Designing an antibody Fv against elongation factor 1-beta

Target, elongation factor 1-beta from the TACK group (possibly a single domain): MSKVAVLLRVLPDDAETKPEELYKKIAAALPEKYQVAQYQAEPIAFGLEALRMVILMPEETEGGTEELETIIQSVQGVSQVDVLNVTRFSG

Starting antibody Fv: VH: QVQLVQSGAEVKKPGASVKVSCKAFGYNFLYYKIHWVRQAPGQGLEWVGWIIPLNGVTRYAQKFQGRVTMTRDTSISTAYMELSRLRSDDTAVYYCARERKKRYGGLDSWGQGTMVTVSS VL: DIQMTQSPSSVSASVGDRVTIACQASQYIKYGLNWYQQRPGKAPQLLIYAADILESGVPSRFSGSGSGTDFTLTINSLQPEDFATYYCQQSFSNLWTFGGGTKLEIK

The predicted pose of the binder on its target:
């Protein structure tokens, strides 16, 4: 099954939330078809850090990234979700 | 062509509950948060909370925690807000509104409002 | 909670004037600030989102500026239809808050 890599930026709703904590909550909420390939903290201001994630998903997913984004938006501690890039994944 | 249509005005006694509906048209109901915002007569806007229709996850303002319940019926694209143990200071117009999908988007579509009057 | 302080609470101005409304957040909100217009008896309408992006259909005489904690809504060349109450609102956190509103009255 063909996959795409989705680069996301996720903002926490509280400066005290660590990116690794947020990543663990997001990973636990994702259905099996969405696999986190990488994640990284990104400093933005005043001790606030964003979470950058690369998520693999089936290329033929109906609605593209809308379900993925909506699930992540529902996770406690998530304020904003931005899709930065979608690229074909070749392994 | 996005439209939110709310149920009609309600008159309630203190201690009762009210449930306001908000039917969505013209977009995919599952993927946009629905917010509830109220406005007492002559007062400003007050955020009550939101629901994500896809999975029913909610967030409520602390002031309403324990008294408000937000639900939805995805088969008819309708969101609901129920407020219990009503007091006279709950008299307000209650709006539903859709959150834009863009980063830091606001409430880009509003229902017409539902007047809830609480009096003895 | 993030408190939003709006000033002034009311302003009277003449058609053609330039009006400026200020909004201050109690903590950093980047550009997560929206502006709404509410005409008497109507639901609020989104005017500006992300601090400075005009909503579709909003006249160019409206503009937003600011980031961080200090934000401004400006109306250039005030028109009679701009008689309304204006609200700022932060969407940076999941616990949204509105400013207290600014009532704009036309002289």

The target site has a helical side, with E66, E67, E69, T70, Q73 and S74, and a side made of strands and loops, including R9, L11 to D14, I44 to F46, L48 and V78 to D82. The heavy-chain loops cover the helix and reach Q80 and D82, while the light-chain loops lie over the strands and loops. Numbering is sequential along each chain.

All structures and binding effects here come from computation, and none from measurement. Each candidate makes one replacement in the parent sequence, the best design up to that point, and is compared with it.

What does heavy-chain K101R do in CDR-H3?

Result: The replacement is predicted to be neutral and is not kept. Lysine and arginine both hydrogen-bond to target T70, and arginine also rests against E66 and forms a salt bridge with E69. Either long, positive side chain seems to suit this acidic stretch of helix, and the added contacts bring no clear advantage.

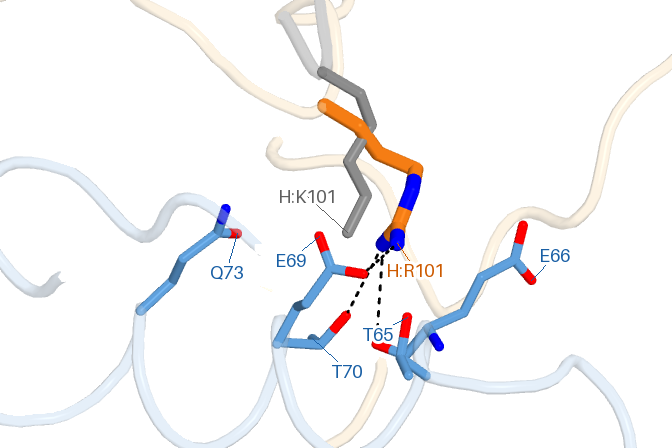
Heavy-chain K101R, with the old side chain in gray, the new one in orange, and target E66, E69, T70 and Q73 in blue. In every panel, a dashed line is a polar contact in that particular model; a bond that most other predictions lack is treated as absent in the text.

How does light-chain K30E, a charge reversal in CDR-L1, fare?

Result: Predicted binding is much stronger, and this candidate becomes the parent sequence. The lysine has no steady target contact, and the glutamate only grazes target R9, L11 and I44. Elsewhere, heavy-chain K101 gains contact with target E69, while heavy-chain R103 loses its salt bridge to target D82. These contacts hardly explain so large a gain, but a negative charge is plausibly a better neighbor for target R9 than a positive one.

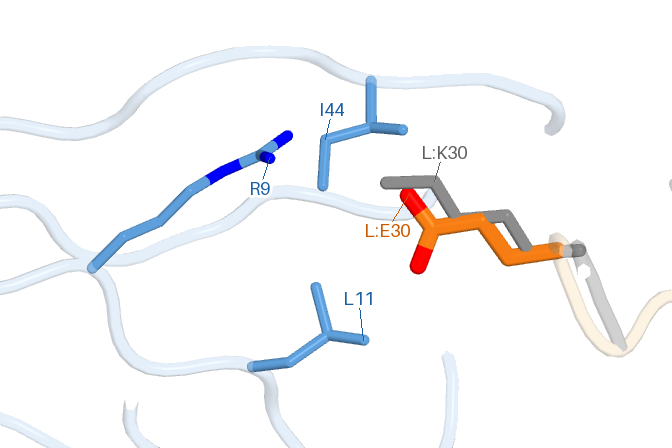
Light-chain K30E beside target R9, L11 and I44.

What happens when heavy-chain R103G removes a side chain from CDR-H3?

Result: The modelled interaction gets stronger, so the glycine is carried forward. The arginine lies against target Q80 and D82 but holds its positive charge near target R9. Glycine hydrogen-bonds to D82 through its backbone, and neighboring heavy-chain Y104 gains contact with target L11. Relief of charge repulsion and a closer fit of the loop may both contribute.

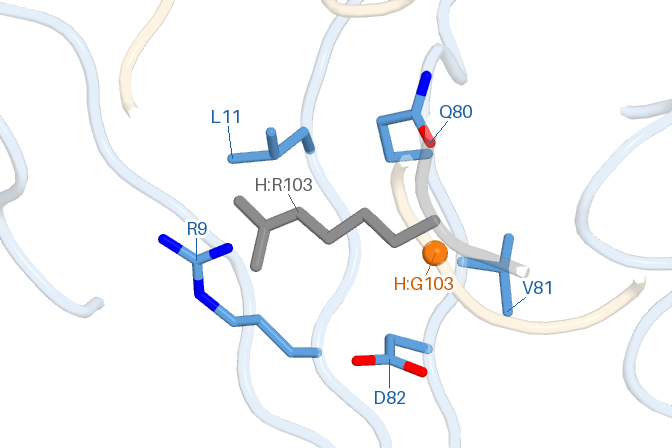
Heavy-chain R103G with target R9, L11, Q80 and D82.

Does heavy-chain Y32H, in CDR-H1, make a difference?

Result: Predicted binding is about the same, and the parent sequence stands. The tyrosine hydrogen-bonds to target E66, whereas the shorter histidine only just reaches that residue. This particular bond therefore appears to add little.

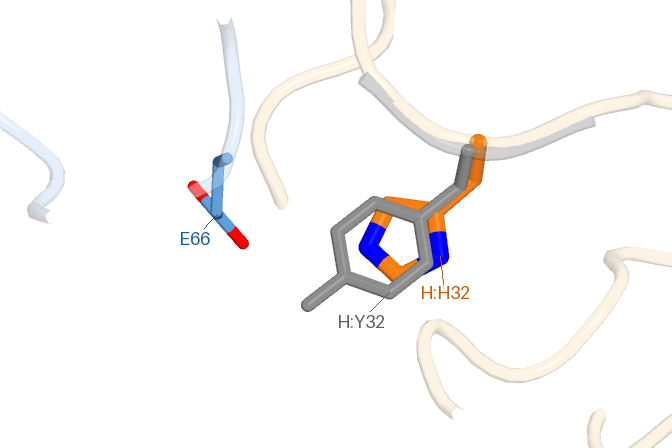
Heavy-chain Y32H next to target E66.

What follows from light-chain N94S in CDR-L3?

Result: The predicted effect is neutral, so asparagine stays. It hydrogen-bonds to target D13 and to the backbone of V78. Serine gives up the V78 bond but engages D13 through both its side chain and its backbone, which suggests that either small polar residue can serve here.

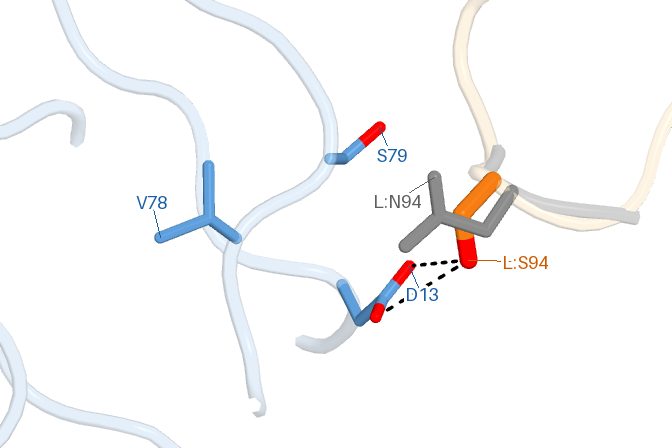
Light-chain N94S with target D13, V78 and S79.

How does the design respond to heavy-chain L54Q in CDR-H2?

Result: The predicted effect is strongly negative, and leucine is retained. In the parent sequence it sits against target T70. With glutamine, the complex cannot be modelled in a reliable arrangement, so the new contacts are unknown. A nonpolar side chain may suit the methyl group of T70 better than an amide does, but that reading is tentative.

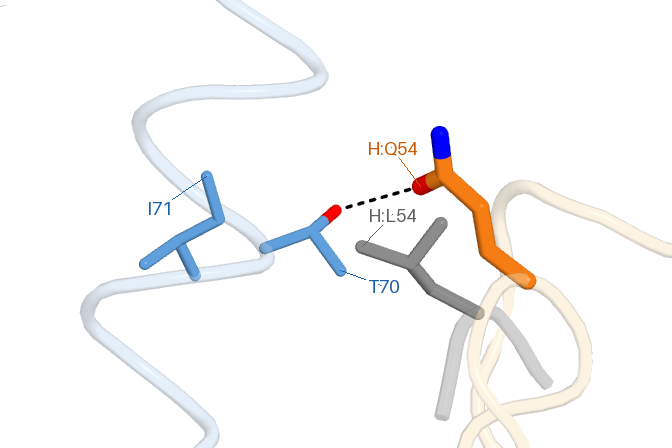
Heavy-chain L54Q with target T70 and I71.

What if heavy-chain K101Y puts an aromatic ring in CDR-H3?

Result: The modelled interaction gets much weaker, and the candidate is dropped. The lysine lies along target E69 and hydrogen-bonds to T70 and Q73. Tyrosine instead leans on E66 and hydrogen-bonds to its backbone and to E69. Since arginine is tolerated here, the likely cost is the loss of what lysine and arginine share: a flexible, positive side chain that bonds to T70.

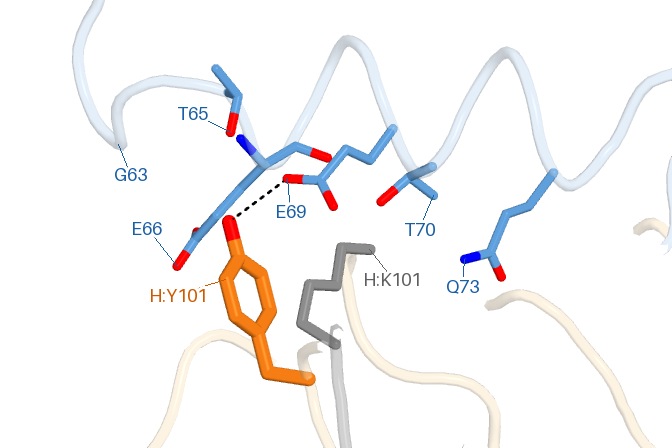
Heavy-chain K101Y among target E66, E69, T70 and Q73.

What is the effect of light-chain E30D, which shortens the acidic side chain in CDR-L1?

Result: Predicted binding is weaker, so glutamate remains. In the current parent sequence, the glutamate forms a salt bridge with target R9, whereas aspartate merely brushes L11. The heavy chain also loses some contacts with the target helix, although its K102 gains a salt bridge to target E69. Negative charge alone seems insufficient without the length to reach R9.

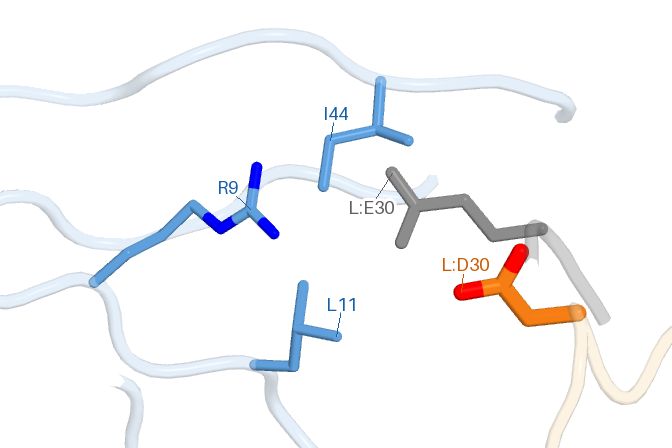
Light-chain E30D with target R9, L11 and I44.

How does heavy-chain I52L, an exchange of isomers in CDR-H2, turn out?

Result: This replacement is predicted to be deleterious and is set aside. Isoleucine rests on target Q73 and S74, while leucine contacts T70 instead. Nearby contacts rearrange: heavy-chain K33 and W50 gain contacts with the helix, but heavy-chain Y31 and K101 lose hydrogen bonds to target T70 and Q73, respectively. Both isomers are hydrophobic, so shape probably makes the difference.

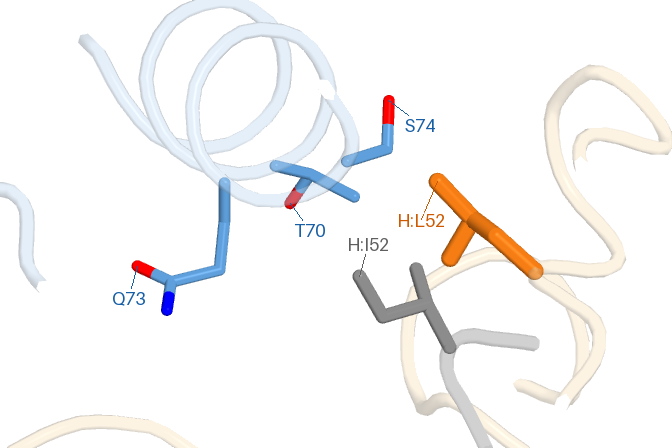
Heavy-chain I52L beside target T70, Q73 and S74.

What does a polar side chain do at the same position, in heavy-chain I52Q?

Result: Predicted binding is far weaker, and isoleucine stays. Glutamine touches target T70 and S74 but gives up the contact with Q73. Among other shifts, heavy-chain Y31 loses its backbone hydrogen bond to target T70, and heavy-chain Y104 leaves target L11. The amide makes no hydrogen bond to the target, so burying it may be costly.

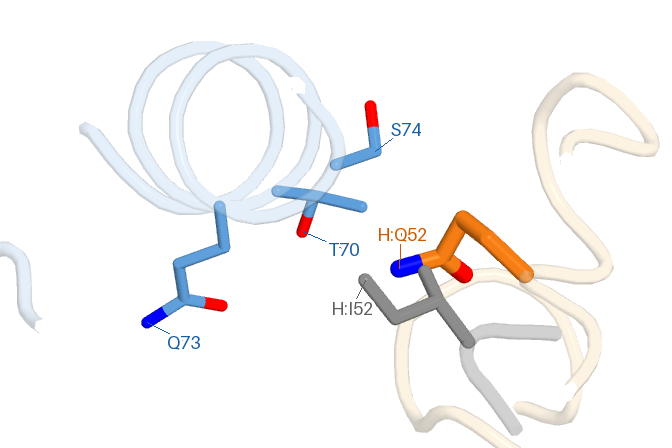
Heavy-chain I52Q with target T70, Q73 and S74.

What comes of light-chain N94K, which adds a positive charge to CDR-L3?

Result: The predicted effect is negative, leaving the parent sequence unchanged. Lysine lies against target D13 without forming a salt bridge, and the asparagine's hydrogen bonds to D13 and the V78 backbone disappear. Together with the neutral serine candidate, this suggests that the position needs a short hydrogen-bonding group more than an opposite charge.

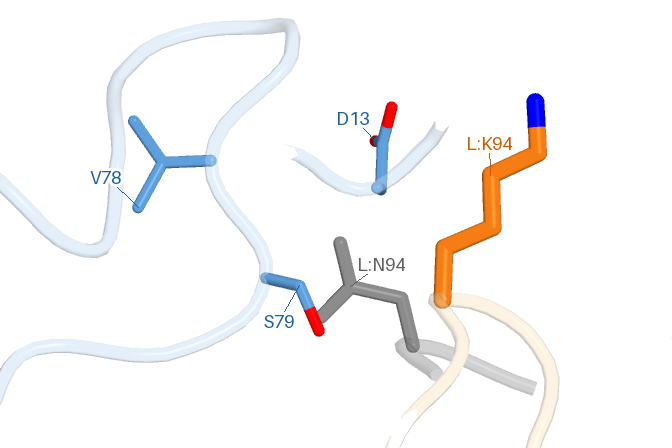
Light-chain N94K near target D13, V78 and S79.

And what of a positive charge one position earlier, with light-chain S93R?

Result: The replacement is predicted to be beneficial and joins the parent sequence. Serine makes only glancing contact with target S79. Arginine reaches the backbone of target P12 and D13, hydrogen-bonds there and lies against D13 and D14. Light-chain N94 also gains a backbone hydrogen bond to target D13. Arginine's length and hydrogen-bond donors appear to suit this acidic loop, even without a salt bridge.

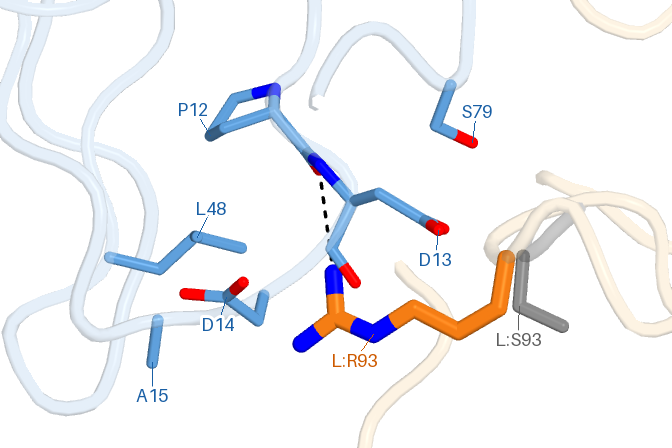
Light-chain S93R with target P12, D13, D14 and S79.

How does light-chain F92I, in the same antibody loop, compare?

Result: The modelled interaction gets weaker, so phenylalanine is kept. Both residues make a backbone hydrogen bond to target S79, but the ring covers L11 and L48, while isoleucine meets Q80 instead. Contacts shift elsewhere too, with heavy-chain Y32 losing its hold on target E66. The smaller side chain probably cannot span the hydrophobic patch formed by the target's leucines.

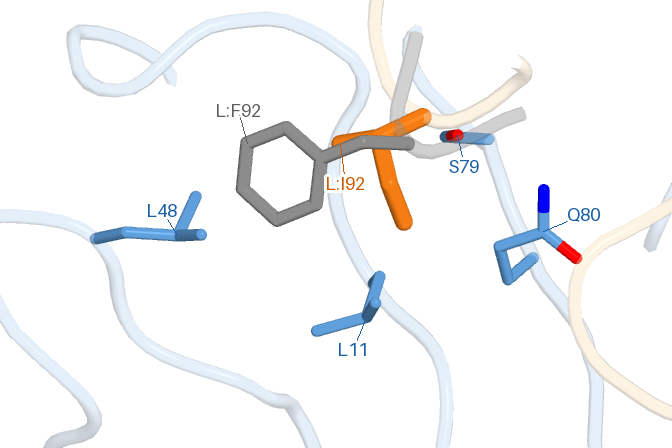
Light-chain F92I among target L11, L48, S79 and Q80.

What happens with a small side chain in CDR-H2, as in heavy-chain I52S?

Result: The change is predicted to be strongly deleterious and is not adopted. Where isoleucine fits against target Q73 and S74, serine scarcely reaches T70 and S74. Heavy-chain K33, W50 and K101 pick up contacts with the helix, while heavy-chain Y32 and K102 lose contacts with target E66 and D82, respectively. Taken with leucine and glutamine, serine points to a need for both nonpolar bulk and isoleucine's branching.

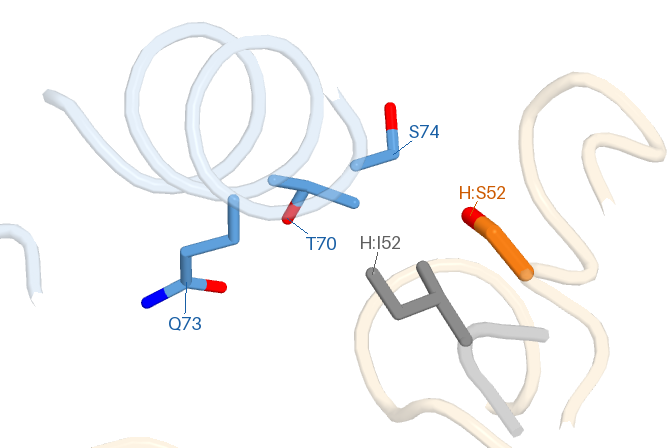
Heavy-chain I52S near target T70, Q73 and S74.

What does removing a hydroxyl group from CDR-L1 do, in light-chain Y28F?

Result: The modelled interaction is essentially unchanged, and tyrosine stays. Both rings lie on target I44, A45 and F46, and phenylalanine also touches L48. The ring seems to do the work, with little help from the hydroxyl.

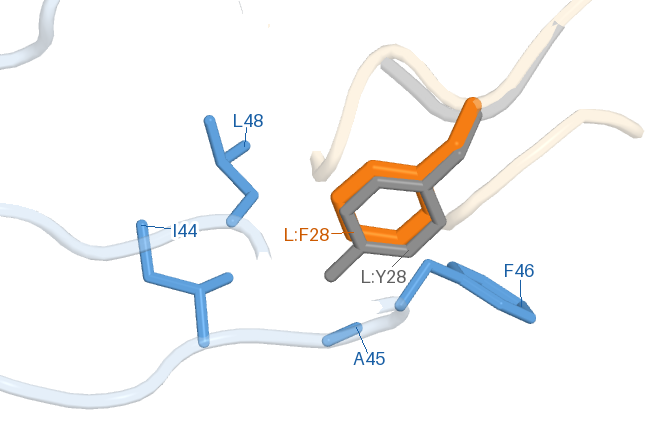
Light-chain Y28F with target I44, A45, F46 and L48.

The best design overall carries light-chain K30E, heavy-chain R103G and light-chain S93R. Its predicted binding is much stronger than that of the starting design, and its interface is modelled with confidence.

Final sequence: VH: QVQLVQSGAEVKKPGASVKVSCKAFGYNFLYYKIHWVRQAPGQGLEWVGWIIPLNGVTRYAQKFQGRVTMTRDTSISTAYMELSRLRSDDTAVYYCARERKKGYGGLDSWGQGTMVTVSS VL: DIQMTQSPSSVSASVGDRVTIACQASQYIEYGLNWYQQRPGKAPQLLIYAADILESGVPSRFSGSGSGTDFTLTINSLQPEDFATYYCQQSFRNLWTFGGGTKLEIK

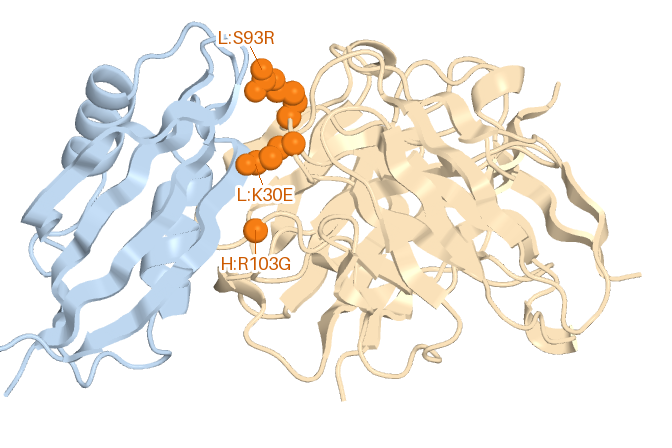
The whole final complex, with the target in pale blue, the antibody in pale orange and the side chains that differ from the start as orange spheres.

Along the target helix, the predictions favor nonpolar side chains in CDR-H2: isoleucine at heavy-chain 52 against target Q73 and S74 and, with a less certain explanation, leucine at heavy-chain 54 against T70. Heavy-chain 101 does best with lysine or arginine beside target E66, E69 and T70. Near target R9, the preference is for glutamate at light-chain 30 and glycine at heavy-chain 103, whose backbone bonds to target D82.

Over the remaining strands and loops, the predictions favor phenylalanine at light-chain 92 on target L11 and L48, arginine at light-chain 93 along target P12 to D14, and asparagine or serine at light-chain 94 beside target D13. Tyrosine and phenylalanine serve equally at light-chain 28, as do tyrosine and histidine at heavy-chain 32. The predictions argue against positive charge near target R9, polar replacements at heavy-chain 52 and 54, leucine at heavy-chain 52, tyrosine at heavy-chain 101, lysine at light-chain 94, and side chains too short to reach their partners at light-chain 30 and 92.